Nanobody recognition of a ubiquinol-cytochrome c chaperone domain

The surface covered by the nanobody consisted of several helices and adjoining loops, with acidic, basic and hydrophobic side chains lying close together. It belonged to a ubiquinol-cytochrome c chaperone domain-containing protein from Alphaproteobacteria. All structures and binding effects described here were predicted by computation, and none was measured in a laboratory.

Target sequence: MVFERLFKGRNTKHAAAALYDSVVQQARRPELYTLLGVPDTIDGRFDVLVLHVHLILRRLRGDGASMTGFAQALFDALFFDMDRTLRAMGVGDMSVGKRVKDMIRAYYGRAAAYDAALQVDDDALLLDALGRNVFAGAPGPDGGVGLARYVRRSVDAIAAHSSSDILAGGVRFPDLLPMGDGV

Starting nanobody (VHH) sequence: QVQLQESGGGLVQAGGSLRLSCAASGSTLSGSSMGWYRQAPGKEREFVATIGWLGGTYYADSVKGRFTISRDNAKNTVYLQMNSLKPEDTAVYYCAVGSGNSLRRPSDAAYWGQGTQVTVSS

This is the structural model for those sequences.
């Protein structure tokens, strides 16, 4: 019993860390910045990473106790990485905890906007949420439509994974290149 | 509630410099951008510069290379250093705080200051 809980907990953390690493690789894809217009700033990088992690956490909401543990592990991986990033940028030990608390609060504000937008099929709220949170009020020439489409496709792709696939750390995001038009 | 107080406006000759400050007080500003807009007589309020909560900066094309925005999170203060001023920069300058990280459109501002006049003589 105690051994099984310790073993399961370690597997959950390893799977969440592996999933988090793959999400970071996806959020670093140059196409987000070059094609979809995400600002290549520290704020834009944070907002796009948070967007991806939140789409997974949104999918996991309301599942059983084992999914709650995995969701917590994924959330913790994100903010552990934020703590390390702030320290590498020179934020002092006495300030970093406050800064991470503020980033968590900023995350929940963004998450609420995305959840509201994703409850409806019309993209007006989603374009507004992405415009405010990712594009800093100035989306590219397409008005943020490319990123909104990618988000909708990502929601669908994540929904197609079983809970056991997600627990194993396996989620595939859609391609960022335009489908089928070659232009 | 957030209250914004601008300072540093005034009259300056073309080619001169001014530094605007805006101190924010009240509720927490976690995750919010701060920035500057301006409004010339008879014109719509336009974006000048914004700085994200994590330090990313954005500028209108008309001011890029001449204006520098900076932020002191400990003081909840944003600054706008304006160099190489032109008569076209004459306007009332408004400090703003965004809803979330967005502050490049007037509709994105959750809070506005009362404004400070900048006049650039030719």
């Amino acid at each position: 019993m105690v051994f099984e809980r310790l073993f399961k907990g370690r597997n959950t953390k390893h799977a969440a860390a592996a999933l988090y690493d793959s999400v970071v690789q996806q959020a670093r894809r140059p196409e987000l910045y070059t094609l979809l217009g995400v600002p290549d700033t520290i704020d834009g990088r944070f907002d796009v990473l948070v967007l991806h992690v939140h789409l997974i956490l949104r999918r996991l909401r309301g599942d059983g106790a084992s999914m709650t543990g995995f969701a917590q592990a994924l959330f913790d991986a994100l903010f552990f990485d934020m703590d390390r990033t702030l320290r590498a940028m020179g934020v002092g030990d006495m300030s970093v905890g406050k800064r991470v608390k503020d980033m968590i609060r900023a995350y929940y504000g963004r998450a609420a906007a995305y959840d509201a937008a994703l409850q409806v099929d019309d993209d007006a709220l989603l374009l507004d949420a992405l415009g405010r949170n990712v594009f800093a009020g100035a989306p590219g020439p397409d008005g943020g439509v490319g990123l909104a489409r990618y988000v909708r496709r990502s929601v669908d792709a994540i929904a197609a994974h079983s809970s056991s696939d997600i627990l194993a750390g396996g989620v595939r995001f859609p391609d960022l290149l335009p489908m089928g038009d070659g232009v | 509630q957030v209250q914004l107080q601008e300072s540093g406006g005034g009259l300056v000759q073309a080619g001169g410099s001014l530094r605007l400050s805006c101190a924010a007080s009240g509720s927490t500003l976690s995750g919010s951008s701060m920035g500057w807009y301006r409004q010339a007589p008879g014109k719509e309020r336009e974006f000048v510069a914004t700085i994200g909560w994590l330090g990313g900066t954005y500028y209108a094309d008309s001011v890029k290379g001449r204006f520098t925005i900076s932020r002191d999170n400990a003081k909840n203060t944003v600054y706008l250093q304006m160099n190489s001023l032109k008569p076209e920069d004459t306007a009332v300058y408004y400090c703003a705080v965004g809803s979330g990280n967005s502050l490049r459109r007037p509709s994105d501002a959750a809070y506005w200051g009362q404004g400070t006049q900048v006049t650039v003589s030719s």

Residues were numbered sequentially along each chain, without an antibody numbering scheme. The binder's CDR1 lay near target D102, its CDR2 over target T41 to F46, and its CDR3 along target R132 to A138. Each mutant was made from, and compared with, the incumbent, the best design up to that point.

1. The first mutant combined G55R and G56N in CDR2 with N101R in CDR3. Both glycines had hydrogen-bonded through their backbones to target D43, and N101 had bonded to target D47. Predicted binding was much weaker, and the starting design remained the incumbent. No reliable pose emerged. The larger side chains may have crowded the interface, but their effects could not be separated.

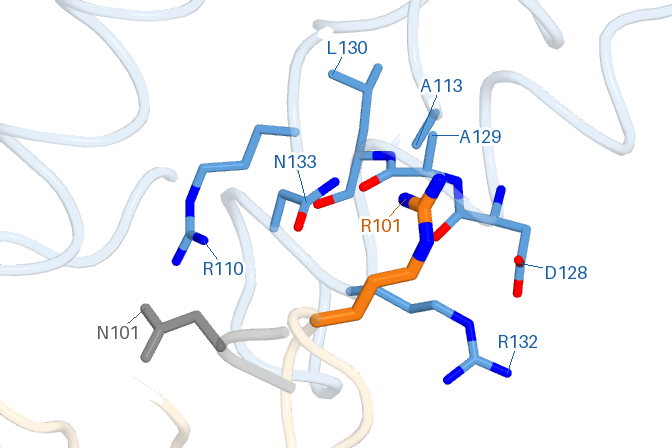
N101R overlaid on the starting pose, with the old side chain in gray, the new one in orange and target residues, including R110, R132 and N133, in blue. Only one of the repeated predictions is pictured each time, with dashes for its possible hydrogen bonds; the text counts only contacts that most of the models share.

2. N101S alone shortened the side chain that had bonded to target D47. This mutant was a poorer predicted binder and was dropped. Its placement on the target was uncertain, so the contacts offered no explanation.

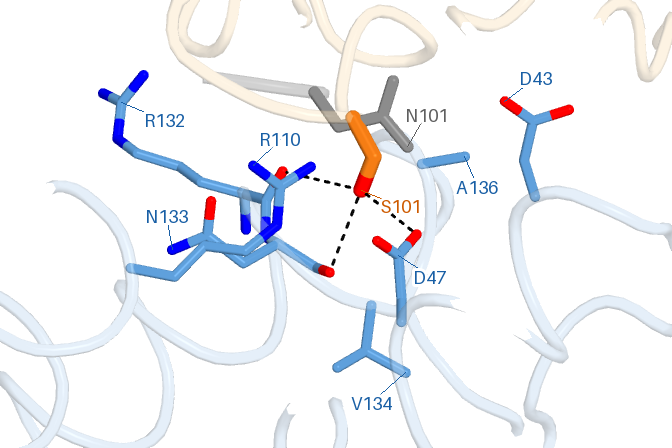
N101S with target D43, D47, R132 and N133.

3. G56S added a hydroxyl-bearing side chain where CDR2 had offered only a backbone hydrogen bond to target D43. The mutant was predicted to bind more tightly and became the incumbent. S56 kept that bond, packed against target T41 and D43, and hydrogen-bonded to both, including the D43 backbone. Neighboring contacts also shifted, with the backbone of binder W53 reaching target R99. A small hydroxyl probably suited this closely fitting polar spot.

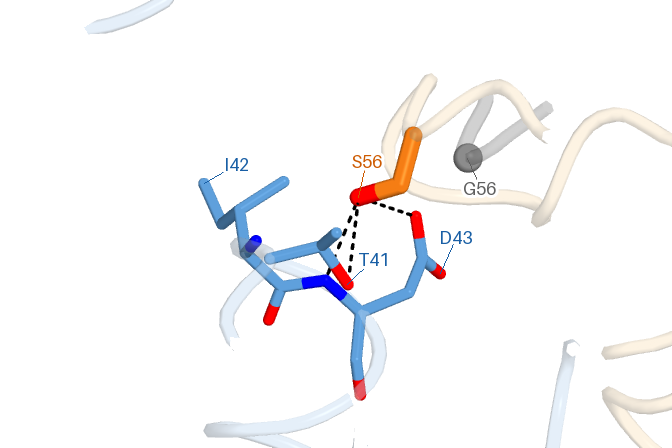
G56S with target T41, I42 and D43.

4. W53R, L54R and G55R placed a run of arginines in CDR2. W53 had rested on target F46, M103 and A106, and L54 on target I42, D43 and F46; all three backbones had bonded to D43. The combination was expected to reduce affinity greatly and was rejected. The complex could not be modelled with confidence. Despite the acidic D43 nearby, charged groups were probably poor substitutes for hydrophobic packing.

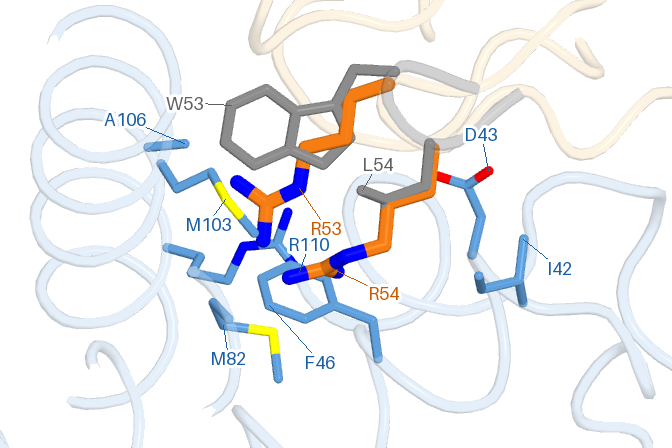
W53R and L54R overlaid on the incumbent's pose, with target I42, D43, F46 and M103.

5. W53Y in CDR2 was combined with N101S and R104T in CDR3. W53 had packed against target F46, M103 and A106, N101 had bonded to target D43, D47 and the R132 backbone, and R104 had lain against target G137 and A138. Predicted binding was improved, and all three mutations passed into the new incumbent. Y53 still covered F46 and M103 while adding hydrogen bonds to target D47 and R110. S101 bonded to D47 and the backbone of target R132 and N133, and T104 to the backbone of target A136 and G137. This mutant could not apportion the credit, but since N101S had fared worse alone, its effect probably depended on its neighbors.

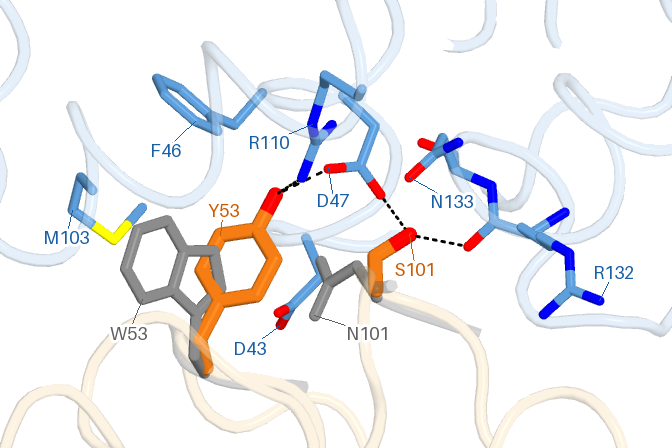
W53Y and N101S with target F46, D47, M103, R110, R132 and N133.

6. S56V replaced the serine that hydrogen-bonded to target T41 and D43. Predicted binding fell sharply, and the serine stayed. No dependable pose was found. Valine has no hydroxyl, and its branched side chain may have fitted badly against these polar residues.

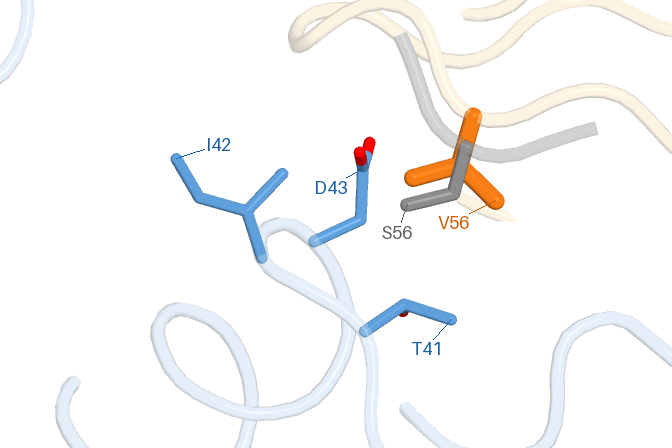
S56V with target T41, I42 and D43.

7. G52N enlarged a CDR2 residue that had only grazed target D43. The mutant was predicted to bind far more weakly and was set aside. Its position on the target was unresolved. Glycine may have been needed for lack of room, or for the shape of the loop around D43.

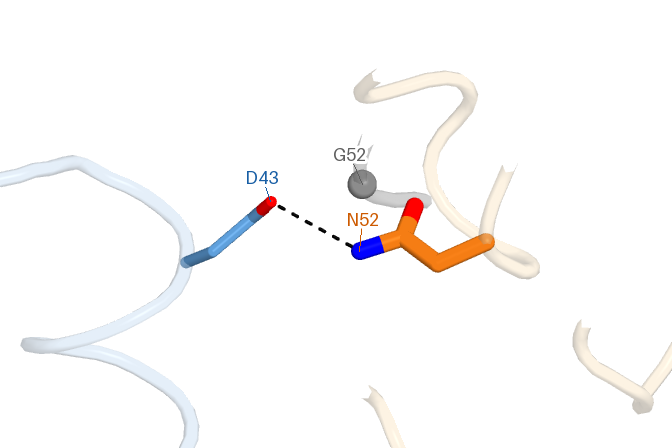
G52N beside target D43.

8. S101Q lengthened the serine that bonded to target D47 and the backbone of target R132 and N133. The result was a much poorer predicted binder, and the incumbent stood. Q101 kept the D47 bond and the backbone-to-backbone link with R132, but lost the other bonds to that stretch of backbone. Binder Y53 also lost contact with target F46 and its bonds to target D47 and R99, suggesting that the longer side chain disturbed CDR2.

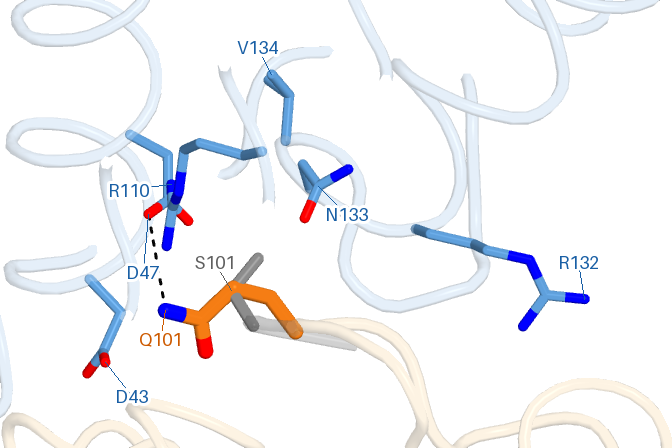
S101Q with target D47, R110, R132 and N133.

9. Y53W restored tryptophan where tyrosine had packed against target F46 and M103 and bonded to target D47 and R110. Predicted binding was greatly reduced, so tyrosine was retained. W53 lay against target R99 and M103, without the F46 contact or the bonds to D47 and R110. This reversal isolated the value of tyrosine in this background, probably its pairing of a ring for packing with a hydroxyl for polar partners.

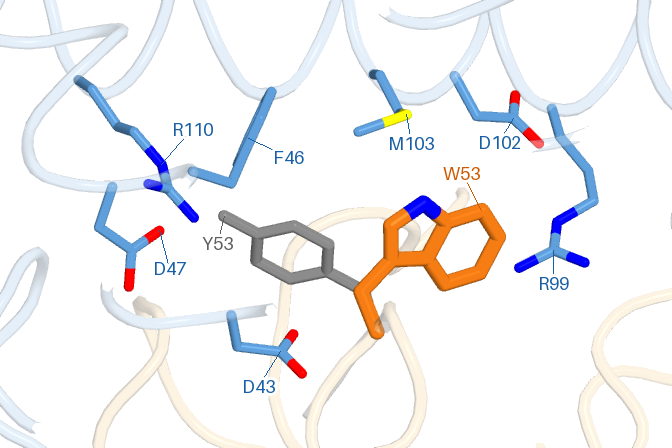
Y53W with target F46, D47, R99, M103 and R110.

10. L54A trimmed the leucine that nestled against target I42, D43, F46 and M82. This was expected to reduce affinity severely, and the leucine was kept. No trustworthy complex was obtained, but a methyl group probably left the hydrophobic patch underfilled.

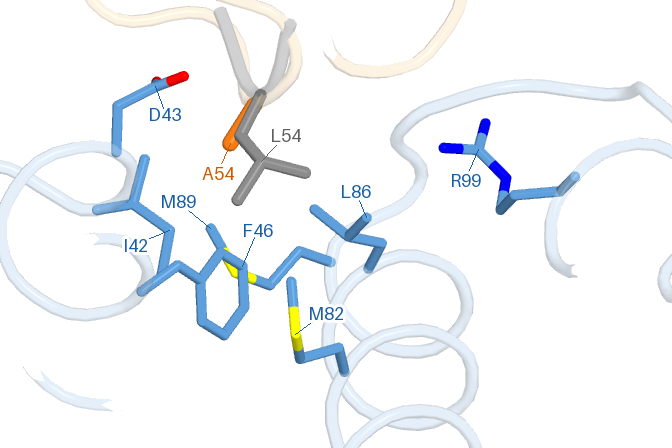
L54A with target I42, D43, F46 and M82.

11. T28S in CDR1 accompanied L54F in CDR2 and R105N in CDR3. T28 had brushed target K98, D102 and R105, and L54 had occupied the hydrophobic patch. The binder's own R105 had formed a salt bridge with target D128 while lying near the like-charged target R132. Predicted binding was far weaker, and none of the mutations was adopted. The pose was uncertain. An oversized ring or the missing salt bridge could have contributed, but neither was tested alone.

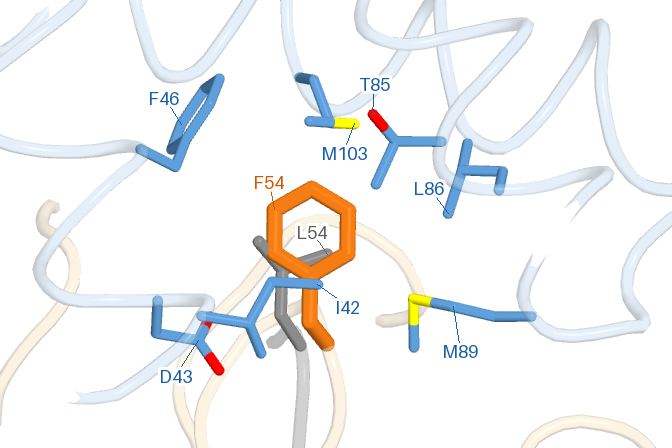
L54F with target I42, F46, L86, M89 and M103.

12. G52N and S56L in CDR2 were joined by S107E in CDR3. G52 had skimmed target D43, S56 had bonded to target T41 and D43, and the S107 backbone had bonded to target R132. The mutant was predicted to bind much more weakly and was discarded. It had no convincing pose. G52N had already been unfavorable alone, and leucine, like valine, lacked the hydroxyl at 56, so little could be inferred about S107E.

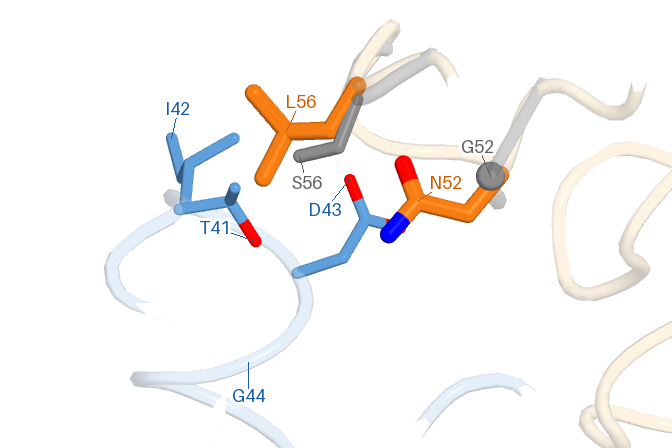
S56L and G52N overlaid on the incumbent's pose, with target T41 to G44.

13. Y58F in CDR2 was combined with G100Y and S102Q in CDR3. Y58 had bonded to target T41 and leaned on target A136, G100 had lightly touched target R132 and N133, and S102 had bonded to the backbone of target R132 and G137. Predicted binding dropped steeply, leaving the incumbent in place. The arrangement of the complex was unclear. Either the lost hydroxyls or the added bulk in CDR3 might have been responsible.

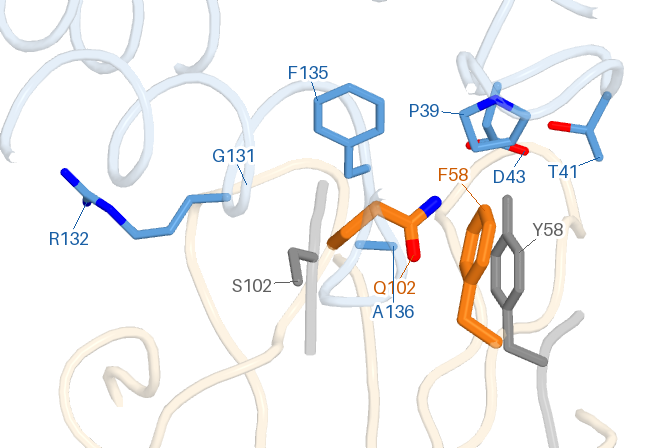
S102Q and Y58F with target T41, R132 and A136.

14. T28S alone removed a methyl group from the CDR1 residue that made glancing contact with target K98, D102 and R105. The mutation was expected to enhance affinity, and the mutant became the incumbent. S28 hydrogen-bonded to K98 and D102, perhaps because its unbranched side chain could orient the hydroxyl more freely. The loss in mutant 11 therefore probably came from the accompanying mutations.

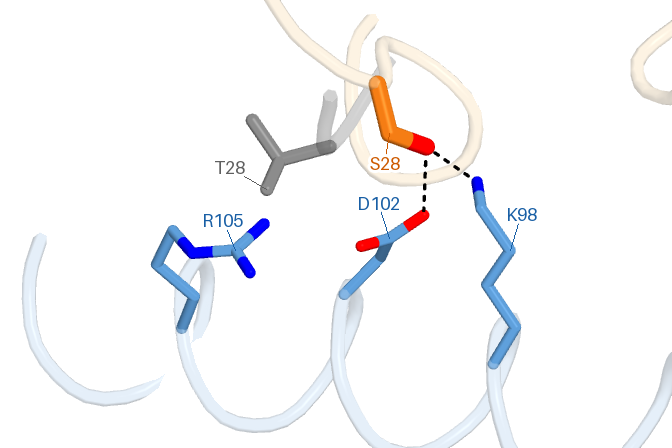
T28S with target K98, D102 and R105.

15. G98S altered a CDR3 residue with no persistent target contact. Predicted binding was essentially unchanged, and glycine was retained. S98 likewise made no lasting contact. Binder T104 gained packing against target G137 while some hydrogen bonds elsewhere disappeared, including that from binder Y53 to target R110, with no evident net effect.

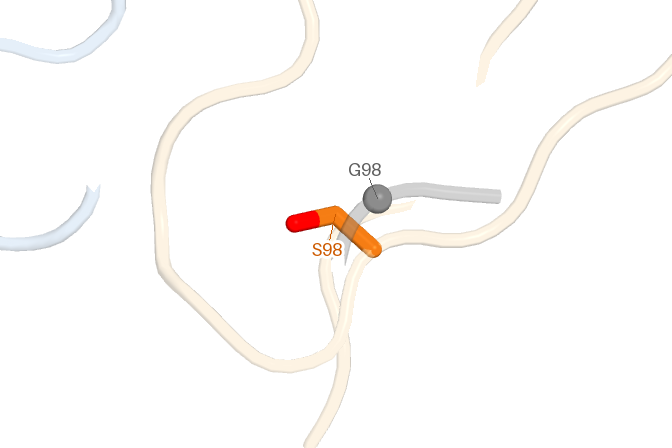
G98S, with no target residue close enough to be drawn.

16. S56G removed the side chain that packed against and bonded to target T41 and D43. Predicted binding was much weaker, and serine remained. G56 kept only its backbone bond to D43, and binder S99 lost its bond to target R132. The result agreed with mutant 3 and pointed again to the serine hydroxyl.

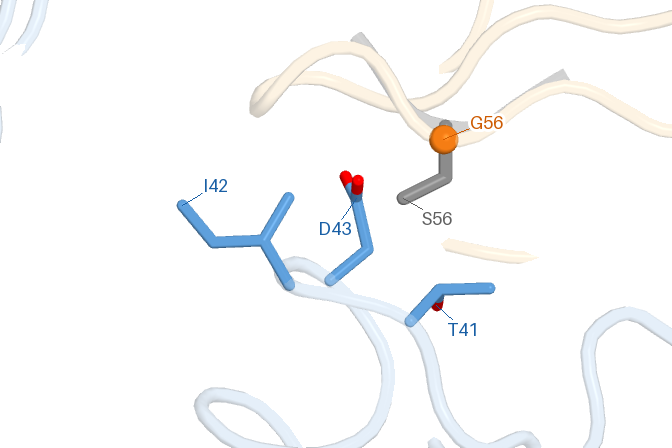
S56G with target T41, I42 and D43.

17. S101I put a hydrophobic side chain in place of the serine bonded to target D47, R132 and N133. It gave a far poorer predicted binder and was not kept. I101 packed against target D47, R110 and N133 but formed no hydrogen bonds, and binder Y53 no longer packed against D47. Nonpolar bulk probably could not compensate for leaving these polar groups without their partner.

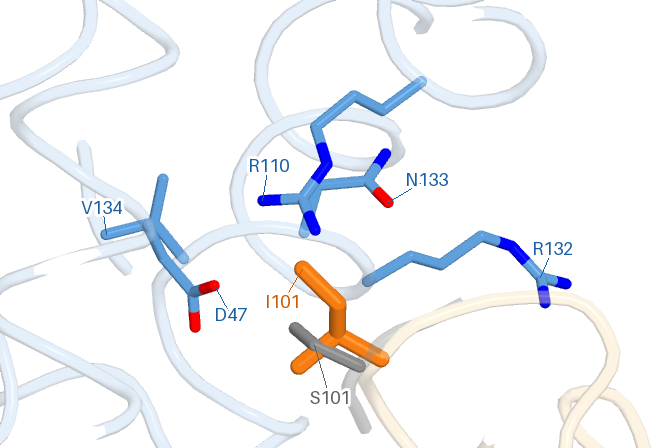
S101I with target D47, R110, R132 and N133.

The best design overall was mutant 14, carrying T28S, W53Y, G56S, N101S and R104T. It was predicted to bind far more tightly than the starting nanobody, and its interface was modelled with confidence.

Final nanobody sequence: QVQLQESGGGLVQAGGSLRLSCAASGSSLSGSSMGWYRQAPGKEREFVATIGYLGSTYYADSVKGRFTISRDNAKNTVYLQMNSLKPEDTAVYYCAVGSGSSLTRPSDAAYWGQGTQVTVSS

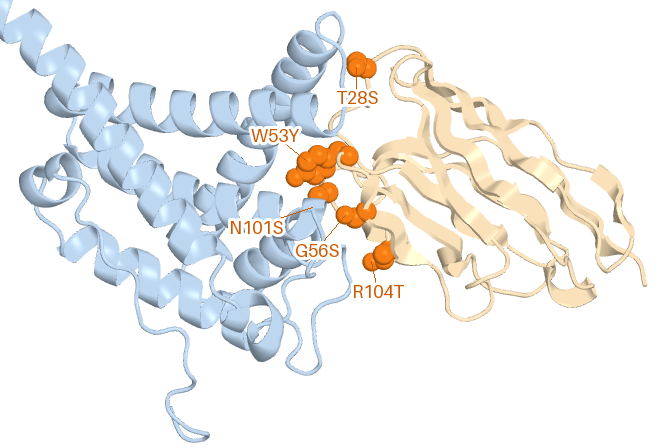
The final complex, with the target in pale blue, the binder in pale orange and the side chains that differ from the start as orange spheres.

The predictions favored a binder centered on CDR2, with the backbone of positions 53 to 56 hydrogen-bonding to target D43. They favored glycine at 52, tyrosine at 53 to cover target F46 and M103 while reaching D47 and R110, leucine at 54 for the hydrophobic patch, and serine at 56 for target T41 and D43. Serine also suited binder position 28, opposite target K98 and D102, and, in the final background, position 101, between target D47 and N133. Binder Y58, S102, T104, R105 and D108 completed the modelled interface, the last two through salt bridges to target D128 and R132, although none was tested alone. The changes to avoid, by these predictions, were a run of arginines in CDR2, asparagine at 52, a return to tryptophan at 53, a trimmed side chain at 54, loss of the hydroxyl at 56, and long or hydrophobic side chains at 101.